Designing an antibody Fv against a Thermodesulfatator protein

The target is the formylmethanofuran dehydrogenase subunit E domain-containing protein from Thermodesulfatator: MLLVDLELKVIAEKHGHLCPYLALGWRVGLFFKNFLLKKEFTSFENFFVLAYAHSCALSALELMNFKISCENIGEHVYVLQTITGDALSMIAVNAEIIIPPRELEELTWKIKSDTALYYEKAHYSYLFDNWIVDILNASEEELFVFPHERV

The starting Fv, numbered sequentially along each chain, is: VH: EVQLVESGGGVVQPGRSLRLSCAASGFTFKNYFMHWVRQAPGKGPEWVAVIAFVAFLKHSADSVKGRFTISRDNSFNTLYLQMNSLGPEDTAVYYCARLDFFDGSKHVTLVLQFWGQGTLVTVSS VL: QSVLTQPPSVSGAPGQRVTISCTGSSSNVGGGYPIHWYQQLPGRAPKLLIFDYDQRPSGVPDRFSGSKSGTSASLAITGLQTEDEAYYYCQSEGNSGTLRVFGGGTKVTVL

Computed backbone of the complex, before any changes:
């Protein structure tokens, strides 16, 4: 049993499961909530999150009450955006953290094809949970890259 | 007033290259996704490529992937389309378009609101 | 891959009502994904006319309206005028290989 923050547990129950990309979306949402608090904004009404990839991260953000849109370029980039086109905060996710481990991908195929052995299913669960834990415990500096700050 | 002006179209032979430009004015260009959309004679529009406000985040249609490259220069408010290995199927009017955000009750709708007048590319032998 | 089907033409007398259908599938129109409508006058770029099924941008006359039913979206033009003679395109979101999908277009002729 994986121990997680109560808010994330509720989000996972409403989404239907806990997965690495749902955990990612929750971390992105926390980052943007903290950004808004530091800037002393009182409401999310004039902002939305623009995502550059479709994933379960969007479900987490919606369940955290962000208004969402997606232009699916296939990149894990998230922008806190105004309707008038001002990008207030942009983050990219460190690819090393969000790429599935090779062994996990191999086990996923075996499970989907119903050819996985009992110990392979157990090992899958271990790797899957560790991947979620790595995302939840990563520092912001490990998890996020700030593209506009790379210049 | 938002303005988008395409240039660089013309008649070229198959296998050649062409570079289109789109000059933008009347808005903060760097804050917007930009698209190229083309329209062959007698046909509906066909999406070609998108670029985010940071120039390295971009994506092209499967029909032109590997041949066409979208780019932008935010210092000069200009969008580009580099078209290589042109064939007759690429004959079209090419439009640049700005992606706008319309606030809705549950989500923000992404719409191609402003289009340029287009530049004609003709690929013929 | 999504396909949007429109009739190739419709016609009407001045002052009358015409409708244009845009038929998709349960995976786009039937699933509630946004549909937009564009007007294209001869020799001009497309102009946004209706977004998100039934929303009218500023400056578009209220004789243009949109609706949705099942797997079809519709554009209606009431009080048809000669300047409404144009091509009309519906557009939906697509997949990563084709982010914006347009219908084949409908020519509106004013008799």
């Amino acid at each position: 049993m994986l121990l997680v923050d109560l808010e994330l547990k509720v989000i996972a129950e409403k989404h239907g499961h806990l997965c690495p990309y749902l955990a990612l979306g929750w971390r992105v949402g926390l980052f943007f909530k903290n950004f808004l608090l530091k800037k002393e904004f009182t409401s999310f009404e004039n902002f939305f999150v623009l995502a550059y990839a479709h994933s379960c991260a969007l479900s987490a953000l919606e369940l955290m009450n962000f208004k969402i849109s997606c232009e699916n370029i296939g990149e894990h980039v998230y922008v806190l955006q105004t309707i008038t086109g001002d990008a207030l905060s942009m983050i990219a996710v460190n690819a090393e953290i969000i790429i599935p481990p090779r062994e996990l991908e191999e086990l996923t195929w075996k499970i989907k094809s119903d050819t996985a052995l009992y110990y392979e299913k157990a090992h899958y669960s271990y790797l899957f949970d560790n991947w979620i834990v790595d995302i939840l415990n990563a520092s912001e500096e490990e998890l996020f890259v700030f593209p506009h700050e790379r210049v | 007033e938002v303005q988008l002006v395409e240039s660089g179209g013309g008649v070229v032979q198959p296998g050649r290259s062409l570079r289109l430009s789109c000059a933008a004015s009347g808005f903060t260009f760097k804050n917007y996704f930009m698209h190229w959309v083309r329209q062959a004679p007698g046909k509906g529009p066909e999406w070609v490529a998108v670029i985010a406000f940071v120039a390295f985040l971009k994506h092209s249609a499967d029909s032109v992937k590997g041949r066409f490259t979208i780019s932008r220069d935010n210092s000069f408010n200009t969008l580009y389309l580099q078209m290589n290995s042109l064939g007759p199927e690429d004959t079209a009017v090419y439009y640049c378009a700005r992606l706008d955000f319309f606030d809705g009750s549950k989500h923000v709708t992404l719409v191609l609101q402003f289009w340029g007048q287009g530049t004609l590319v003709t690929v013929s032998s | 891959q999504s396909v949007l089907t429109q009739p190739p033409s419709v016609s009407g007398a001045p002052g009358q009502r015409v409708t244009i259908s845009c038929t998709g599938s349960s995976s786009n129109v039937g699933g509630g994904y946004p549909i937009h409508w564009y007007q294209q006058l001869p020799g001009r770029a497309p102009k946004l006319l209706i977004f998100d099924y039934d929303q009218r941008p500023s400056g578009v006359p209220d004789r243009f309206s949109g609706s949705k039913s099942g797997t079809s979206a519709s554009l209606a033009i009431t009080g048809l005028q000669t300047e409404d003679e144009a091509y009309y395109y519906c557009q939906s979101e697509g997949n990563s290989g084709t982010l914006r999908v347009f219908g084949g277009g409908t020519k509106v002729t004013v008799l």

However plausible they look, the structures and binding effects described here are predictions, not measurements.

1. Heavy-chain Y32F + D103R is strongly disfavored by the calculation, which yields no reliable complex. In the parent sequence, the best design so far, heavy-chain Tyr32 hydrogen-bonds to the backbone of target Thr84, while heavy-chain Asp103 forms a salt bridge with target Lys67 and rests against target Ile83. Phenylalanine lacks the hydroxyl and arginine may repel the lysine, so either edit could be responsible.

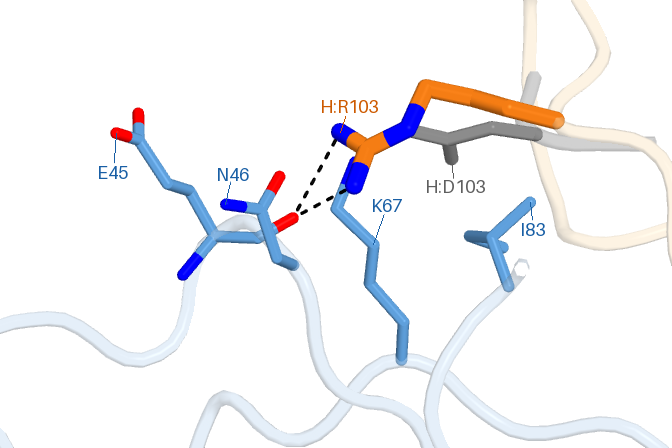
Heavy-chain D103R near target Lys67 and Ile83, with the old side chain gray, the new one orange and target residues blue. Throughout, dashed lines are the polar contacts of just the one model drawn; the discussion ignores those that don't recur across predictions.

2. With heavy-chain F53N + L110F, predicted affinity falls sharply. Heavy-chain Phe53 normally covers target Val79, Ala87 and Met90, a hydrophobic patch that probably suits asparagine poorly. Heavy-chain Leu110 lies against target Ser69 and Glu71, where a rigid ring may fit awkwardly. The mutant cannot be placed with confidence, so its contacts are unknown.

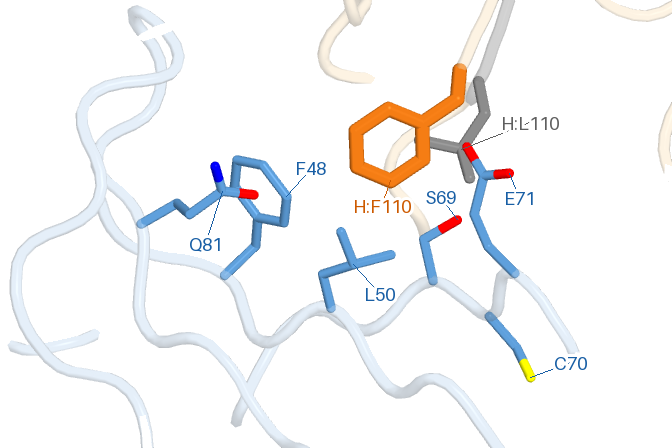
Heavy-chain L110F with target Phe48, Leu50, Ser69 and Glu71.

3. Heavy-chain L99A + D103R is predicted to impair binding severely, leaving no dependable binding mode. Alanine removes most of the side chain that meets target Glu71, and arginine again reverses the charge facing target Lys67. Suspicion of D103R grows, although neither mutant isolates it.

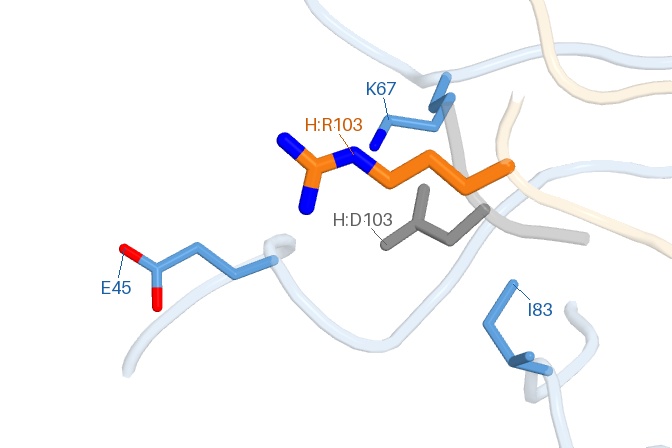
Heavy-chain D103R, overlaid on the parent pose, with target Glu45, Lys67 and Ile83.

4. Heavy-chain F101L + D103F is heavily disfavored by the calculation, and its placement is uncertain. The ring of heavy-chain Phe101 spans target Phe48, Leu50, Gln81 and Gly85, a surface that leucine may cover less well. Phenylalanine at heavy-chain 103 is hydrophobic enough for target Ile83 but cannot replace the salt bridge.

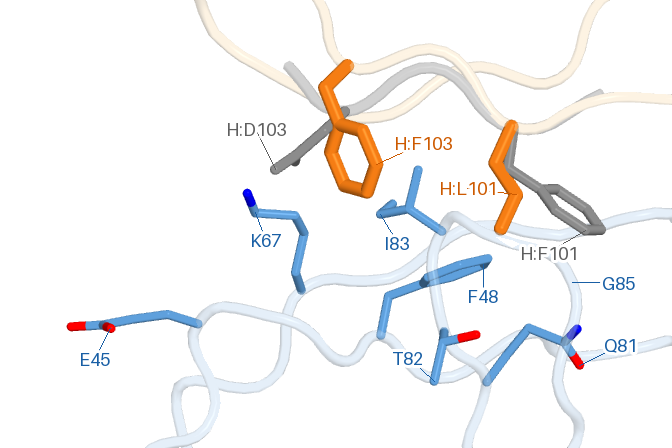
Heavy-chain F101L + D103F, overlaid on the parent pose, with target Phe48, Lys67, Gln81 and Ile83.

5. For heavy-chain L99P + L110K, predicted affinity falls steeply and no trustworthy complex emerges. Both original leucines touch target Glu71, so lysine might seem a natural partner. However, burying its charge could be costly, and proline may distort the base of CDR-H3.

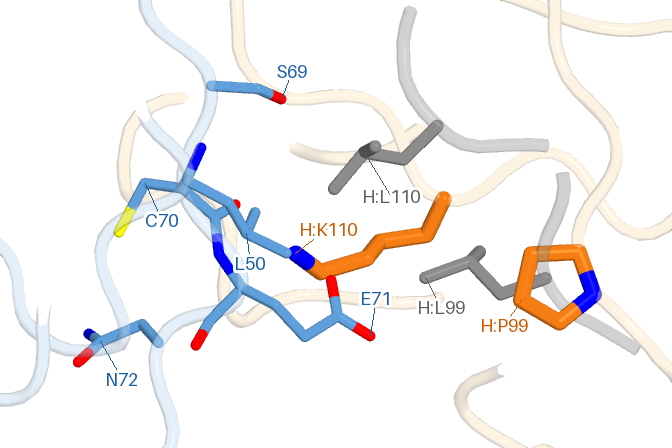
Heavy-chain L99P + L110K, overlaid on the parent pose, with target Leu50, Ser69 and Glu71.

6. Heavy-chain L57Q + L110E is predicted to impair binding greatly, with no clear docking position. Heavy-chain Leu57 sits against target Tyr52, Glu75 and Val77, and glutamine probably weakens the nonpolar part of that contact. Glutamate at heavy-chain 110 would also bring a like charge toward target Glu71.

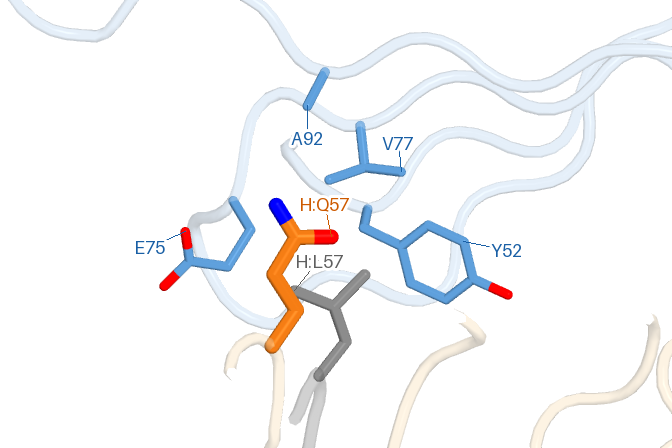
Heavy-chain L57Q with target Tyr52, Glu75 and Val77.

7. Heavy-chain L99F + light-chain L99F is strongly disfavored by the calculation. The heavy-chain leucine presses against target Glu71, while the light-chain one only grazes target Glu71 and Asn72. Two larger rings may crowd this polar spot, but there is no reliable mutant structure to confirm it.

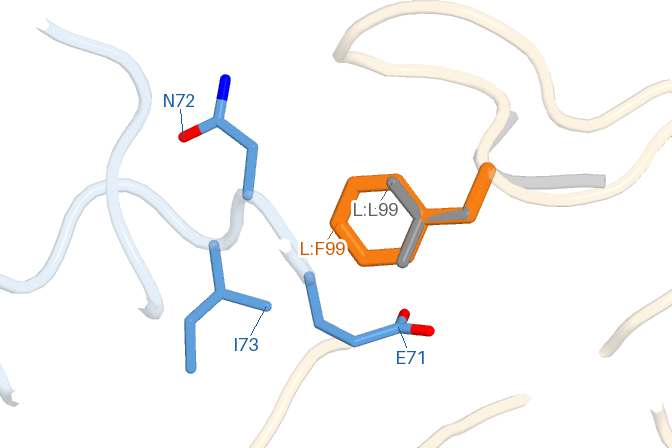
Light-chain L99F with target Glu71, Asn72 and Ile73.

8. With heavy-chain L57D + G104Y, predicted affinity falls far below that of the parent sequence, and the complex is unresolved. Aspartate would replace hydrophobic packing with a negative charge near target Glu75. Heavy-chain Gly104 hydrogen-bonds through its backbone to target Lys67, perhaps in a conformation that a large side chain disturbs.

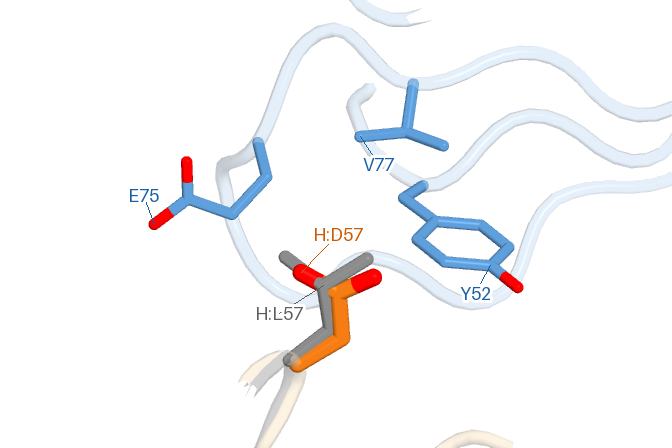
Heavy-chain L57D, overlaid on the parent pose, with target Tyr52, Glu75 and Val77.

9. Heavy-chain N31D + H107R is predicted to impair binding severely and gives no credible pose. Heavy-chain Asn31 hydrogen-bonds to target Asp86 and the backbone of target Gly85. Aspartate loses the amide donor and may repel the neighboring acid. Heavy-chain His107 only brushes target Lys67 and Ile68, but arginine there could repel the lysine.

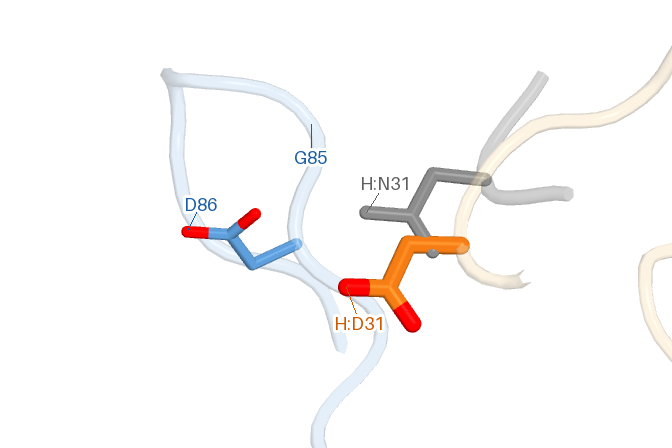
Heavy-chain N31D with target Gly85 and Asp86.

10. Heavy-chain F101L + K106R is heavily disfavored by the calculation, again without a dependable complex. K106R preserves the charge of a residue that hardly reaches target Lys67. Losing the aromatic ring beside target Phe48 seems the likelier cause, as mutant 4 also suggests, but the edits are not separated.

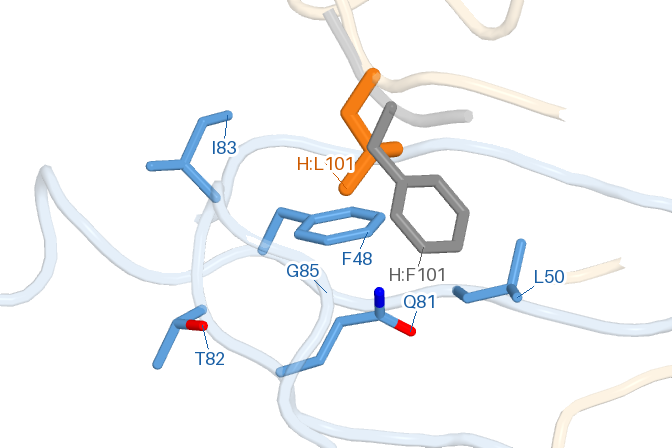
Heavy-chain F101L with target Phe48, Leu50, Gln81 and Gly85.

11. With light-chain S96T + T98S, predicted affinity rises, and both edits enter the parent sequence, which until now is the starting design. In CDR-L3, Thr96 skims target Asn72 just as serine does, and position 98 has no stable target contact before or after. Heavy-chain Leu57 loses its packing with target Glu75, as does heavy-chain Phe101 with target Leu50. These contacts do not explain the gain.

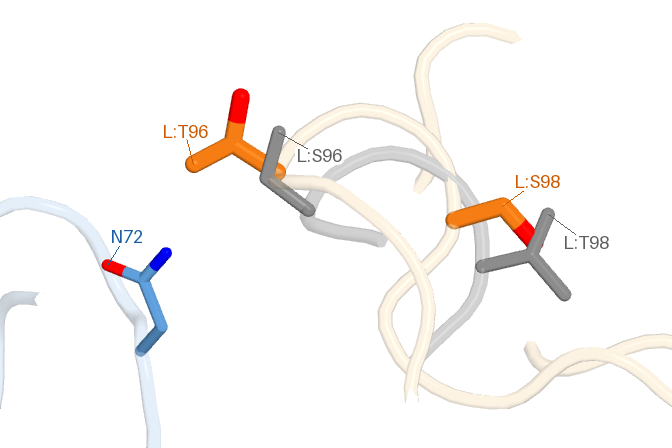
Light-chain S96T + T98S with target Asn72.

12. Heavy-chain F33D + H107Y is strongly favored by the calculation, and both edits are carried forward. Heavy-chain Phe33 lies against target Leu50, Tyr52 and Glu71, whereas aspartate concentrates on that tyrosine, packing against it and adding a hydrogen bond. Heavy-chain Tyr107 stays peripheral, grazing target Glu62 as well as Lys67 and Ile68. Elsewhere, heavy-chain Val50, Val54 and Leu57 gain packing with target Ile73, Val77 and Glu75, respectively. Heavy-chain Asn31 gives up its packing with target Gly85 and its bond to target Asp86, and heavy-chain Phe53 leaves target Met90. The smaller aspartate may let CDR-H2 settle differently, but the credit belongs to the pair.

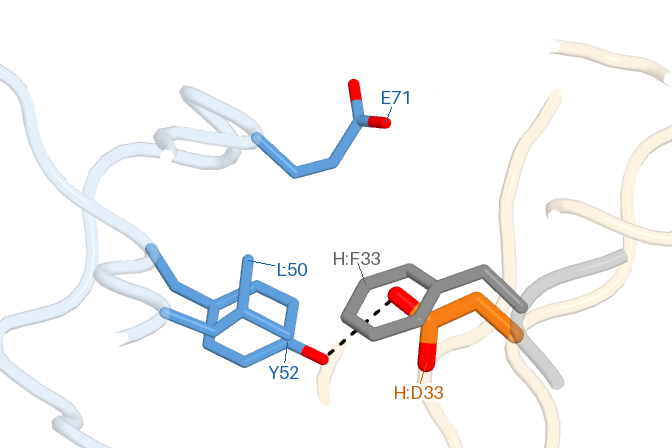
Heavy-chain F33D with target Leu50, Tyr52 and Glu71.

13. Heavy-chain V108A + L110F is predicted to impair binding greatly relative to the new parent sequence. Heavy-chain Val108 nestles among target Phe48, Lys67 and Ile83, with backbone hydrogen bonds to target Ile68 and Ser69. Alanine loses those bonds and the contact with target Ile83. At heavy-chain 110, phenylalanine keeps target Leu50 and Ser69 but trades Cys70 and Glu71 for Phe48. Heavy-chain Asp33 and Val54 also lose packing. Despite some new contacts elsewhere, the pair appears to loosen CDR-H3 from the target strand.

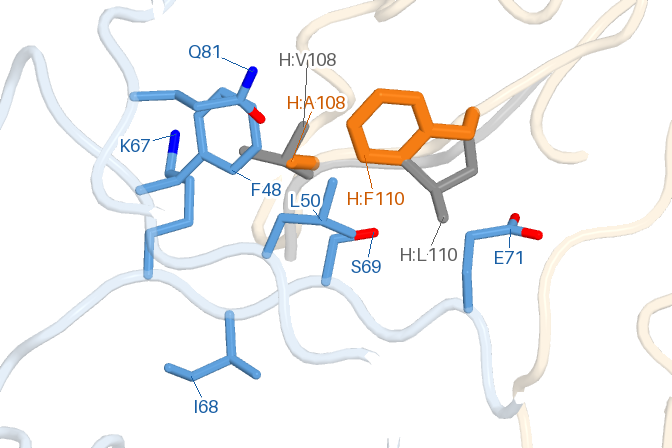
Heavy-chain V108A + L110F with target Phe48, Leu50, Ile68, Ser69 and Glu71.

14. For heavy-chain G104Q + V108Q, predicted affinity falls sharply. Heavy-chain Gln104 loses the backbone bond to target Lys67. Heavy-chain Gln108 meets target Phe48 and hydrogen-bonds to target Ser69, but lacks valine's backbone bonds. Heavy-chain Phe101 also loses target Leu50 and Gln81. The new polar contact seems a poor substitute for main-chain pairing.

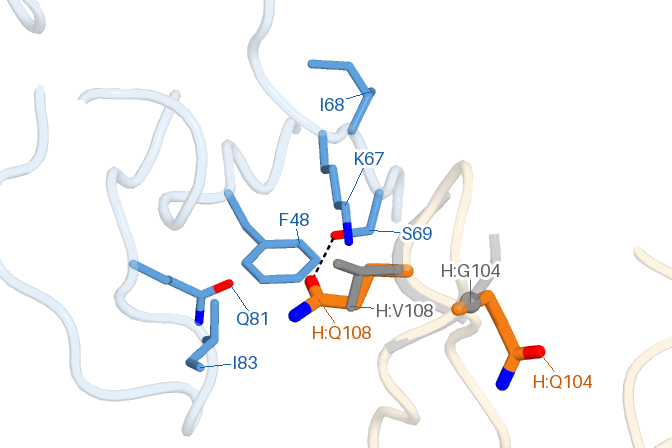
Heavy-chain G104Q + V108Q with target Phe48, Lys67, Ile68 and Ser69.

15. Heavy-chain K30H + V108Q is disfavored by the calculation, though less severely. Histidine forfeits the salt bridge from heavy-chain Lys30 to target Glu149. Heavy-chain Gln108 retains only packing with target Phe48, and even the unedited heavy-chain Gly104 loses its bond to target Lys67. Every mutant that replaces this valine loses its backbone bonds, suggesting that its compact, branched side chain helps align the loop.

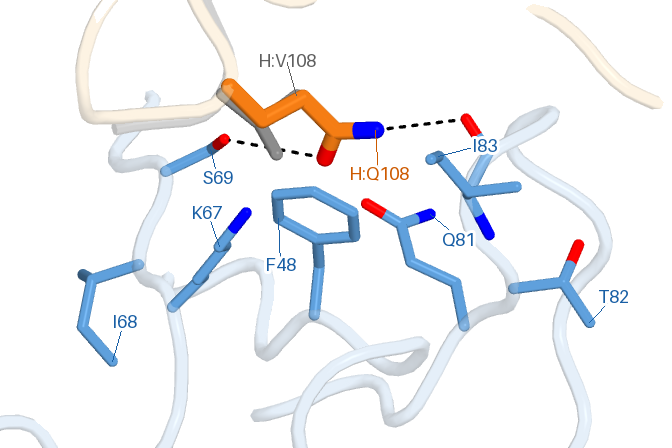
Heavy-chain V108Q with target Phe48, Lys67, Ser69 and Ile83.

16. Heavy-chain F101Y + light-chain T96A leaves predicted affinity about unchanged, and the parent sequence is retained. Tyrosine keeps the ring's contacts with target Phe48, Leu50 and Gln81, reaches target Gly85 and adds a hydrogen bond to target Gln81. Light-chain Ala96 loses a faint contact with target Asn72. The new bond may merely repay the cost of stripping water from the hydroxyl, or the edits may offset each other.

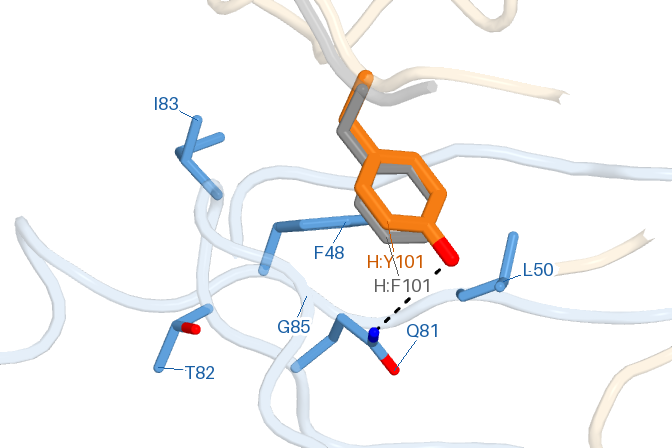
Heavy-chain F101Y with target Phe48, Leu50, Gln81 and Gly85.

The best design is mutant 12, which carries heavy-chain F33D + H107Y and light-chain S96T + T98S and is predicted to bind far better than the start: VH: EVQLVESGGGVVQPGRSLRLSCAASGFTFKNYDMHWVRQAPGKGPEWVAVIAFVAFLKHSADSVKGRFTISRDNSFNTLYLQMNSLGPEDTAVYYCARLDFFDGSKYVTLVLQFWGQGTLVTVSS VL: QSVLTQPPSVSGAPGQRVTISCTGSSSNVGGGYPIHWYQQLPGRAPKLLIFDYDQRPSGVPDRFSGSKSGTSASLAITGLQTEDEAYYYCQSEGNTGSLRVFGGGTKVTVL

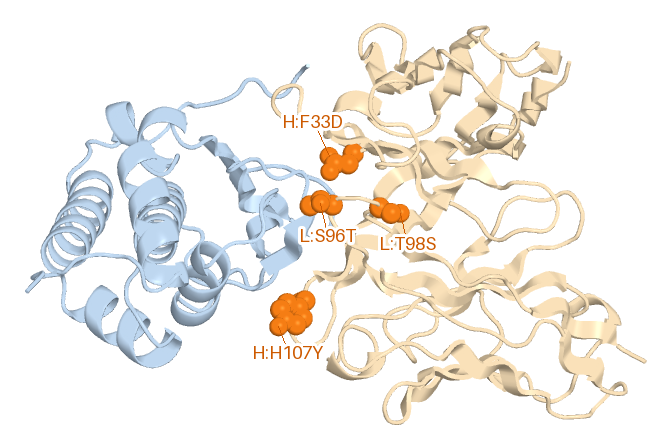
The whole final complex, with the target pale blue, the binder pale orange and the side chains that differ from the start as orange spheres.

Against this target, the predictions favor a CDR-H3 that lies along target Lys67 to Glu71. In the heavy chain, that means an acid at 103 for target Lys67, glycine at 104 and valine at 108 for backbone bonding, and leucine at 99 and 110. An aromatic ring at heavy-chain 101, phenylalanine or apparently tyrosine, covers target Phe48 and Leu50. Hydrophobic heavy-chain residues at 53, 54 and 57 meet the patch around target Val77, Val79 and Met90, while heavy-chain Asp33, favored together with Tyr107, bonds to target Tyr52. Heavy-chain Lys30 and light-chain Arg100 supply positive charges for target Glu149 and Glu71, respectively.

The predictions disfavor mutants that bring like charges near target Lys67, Glu71, Glu75 or Asp86, put polar residues at heavy-chain 53, 57 or 108, remove the ring at heavy-chain 101, or reshape heavy-chain 99, 104, 108 or 110. Because every mutant carries two edits, these preferences at single positions remain inferences.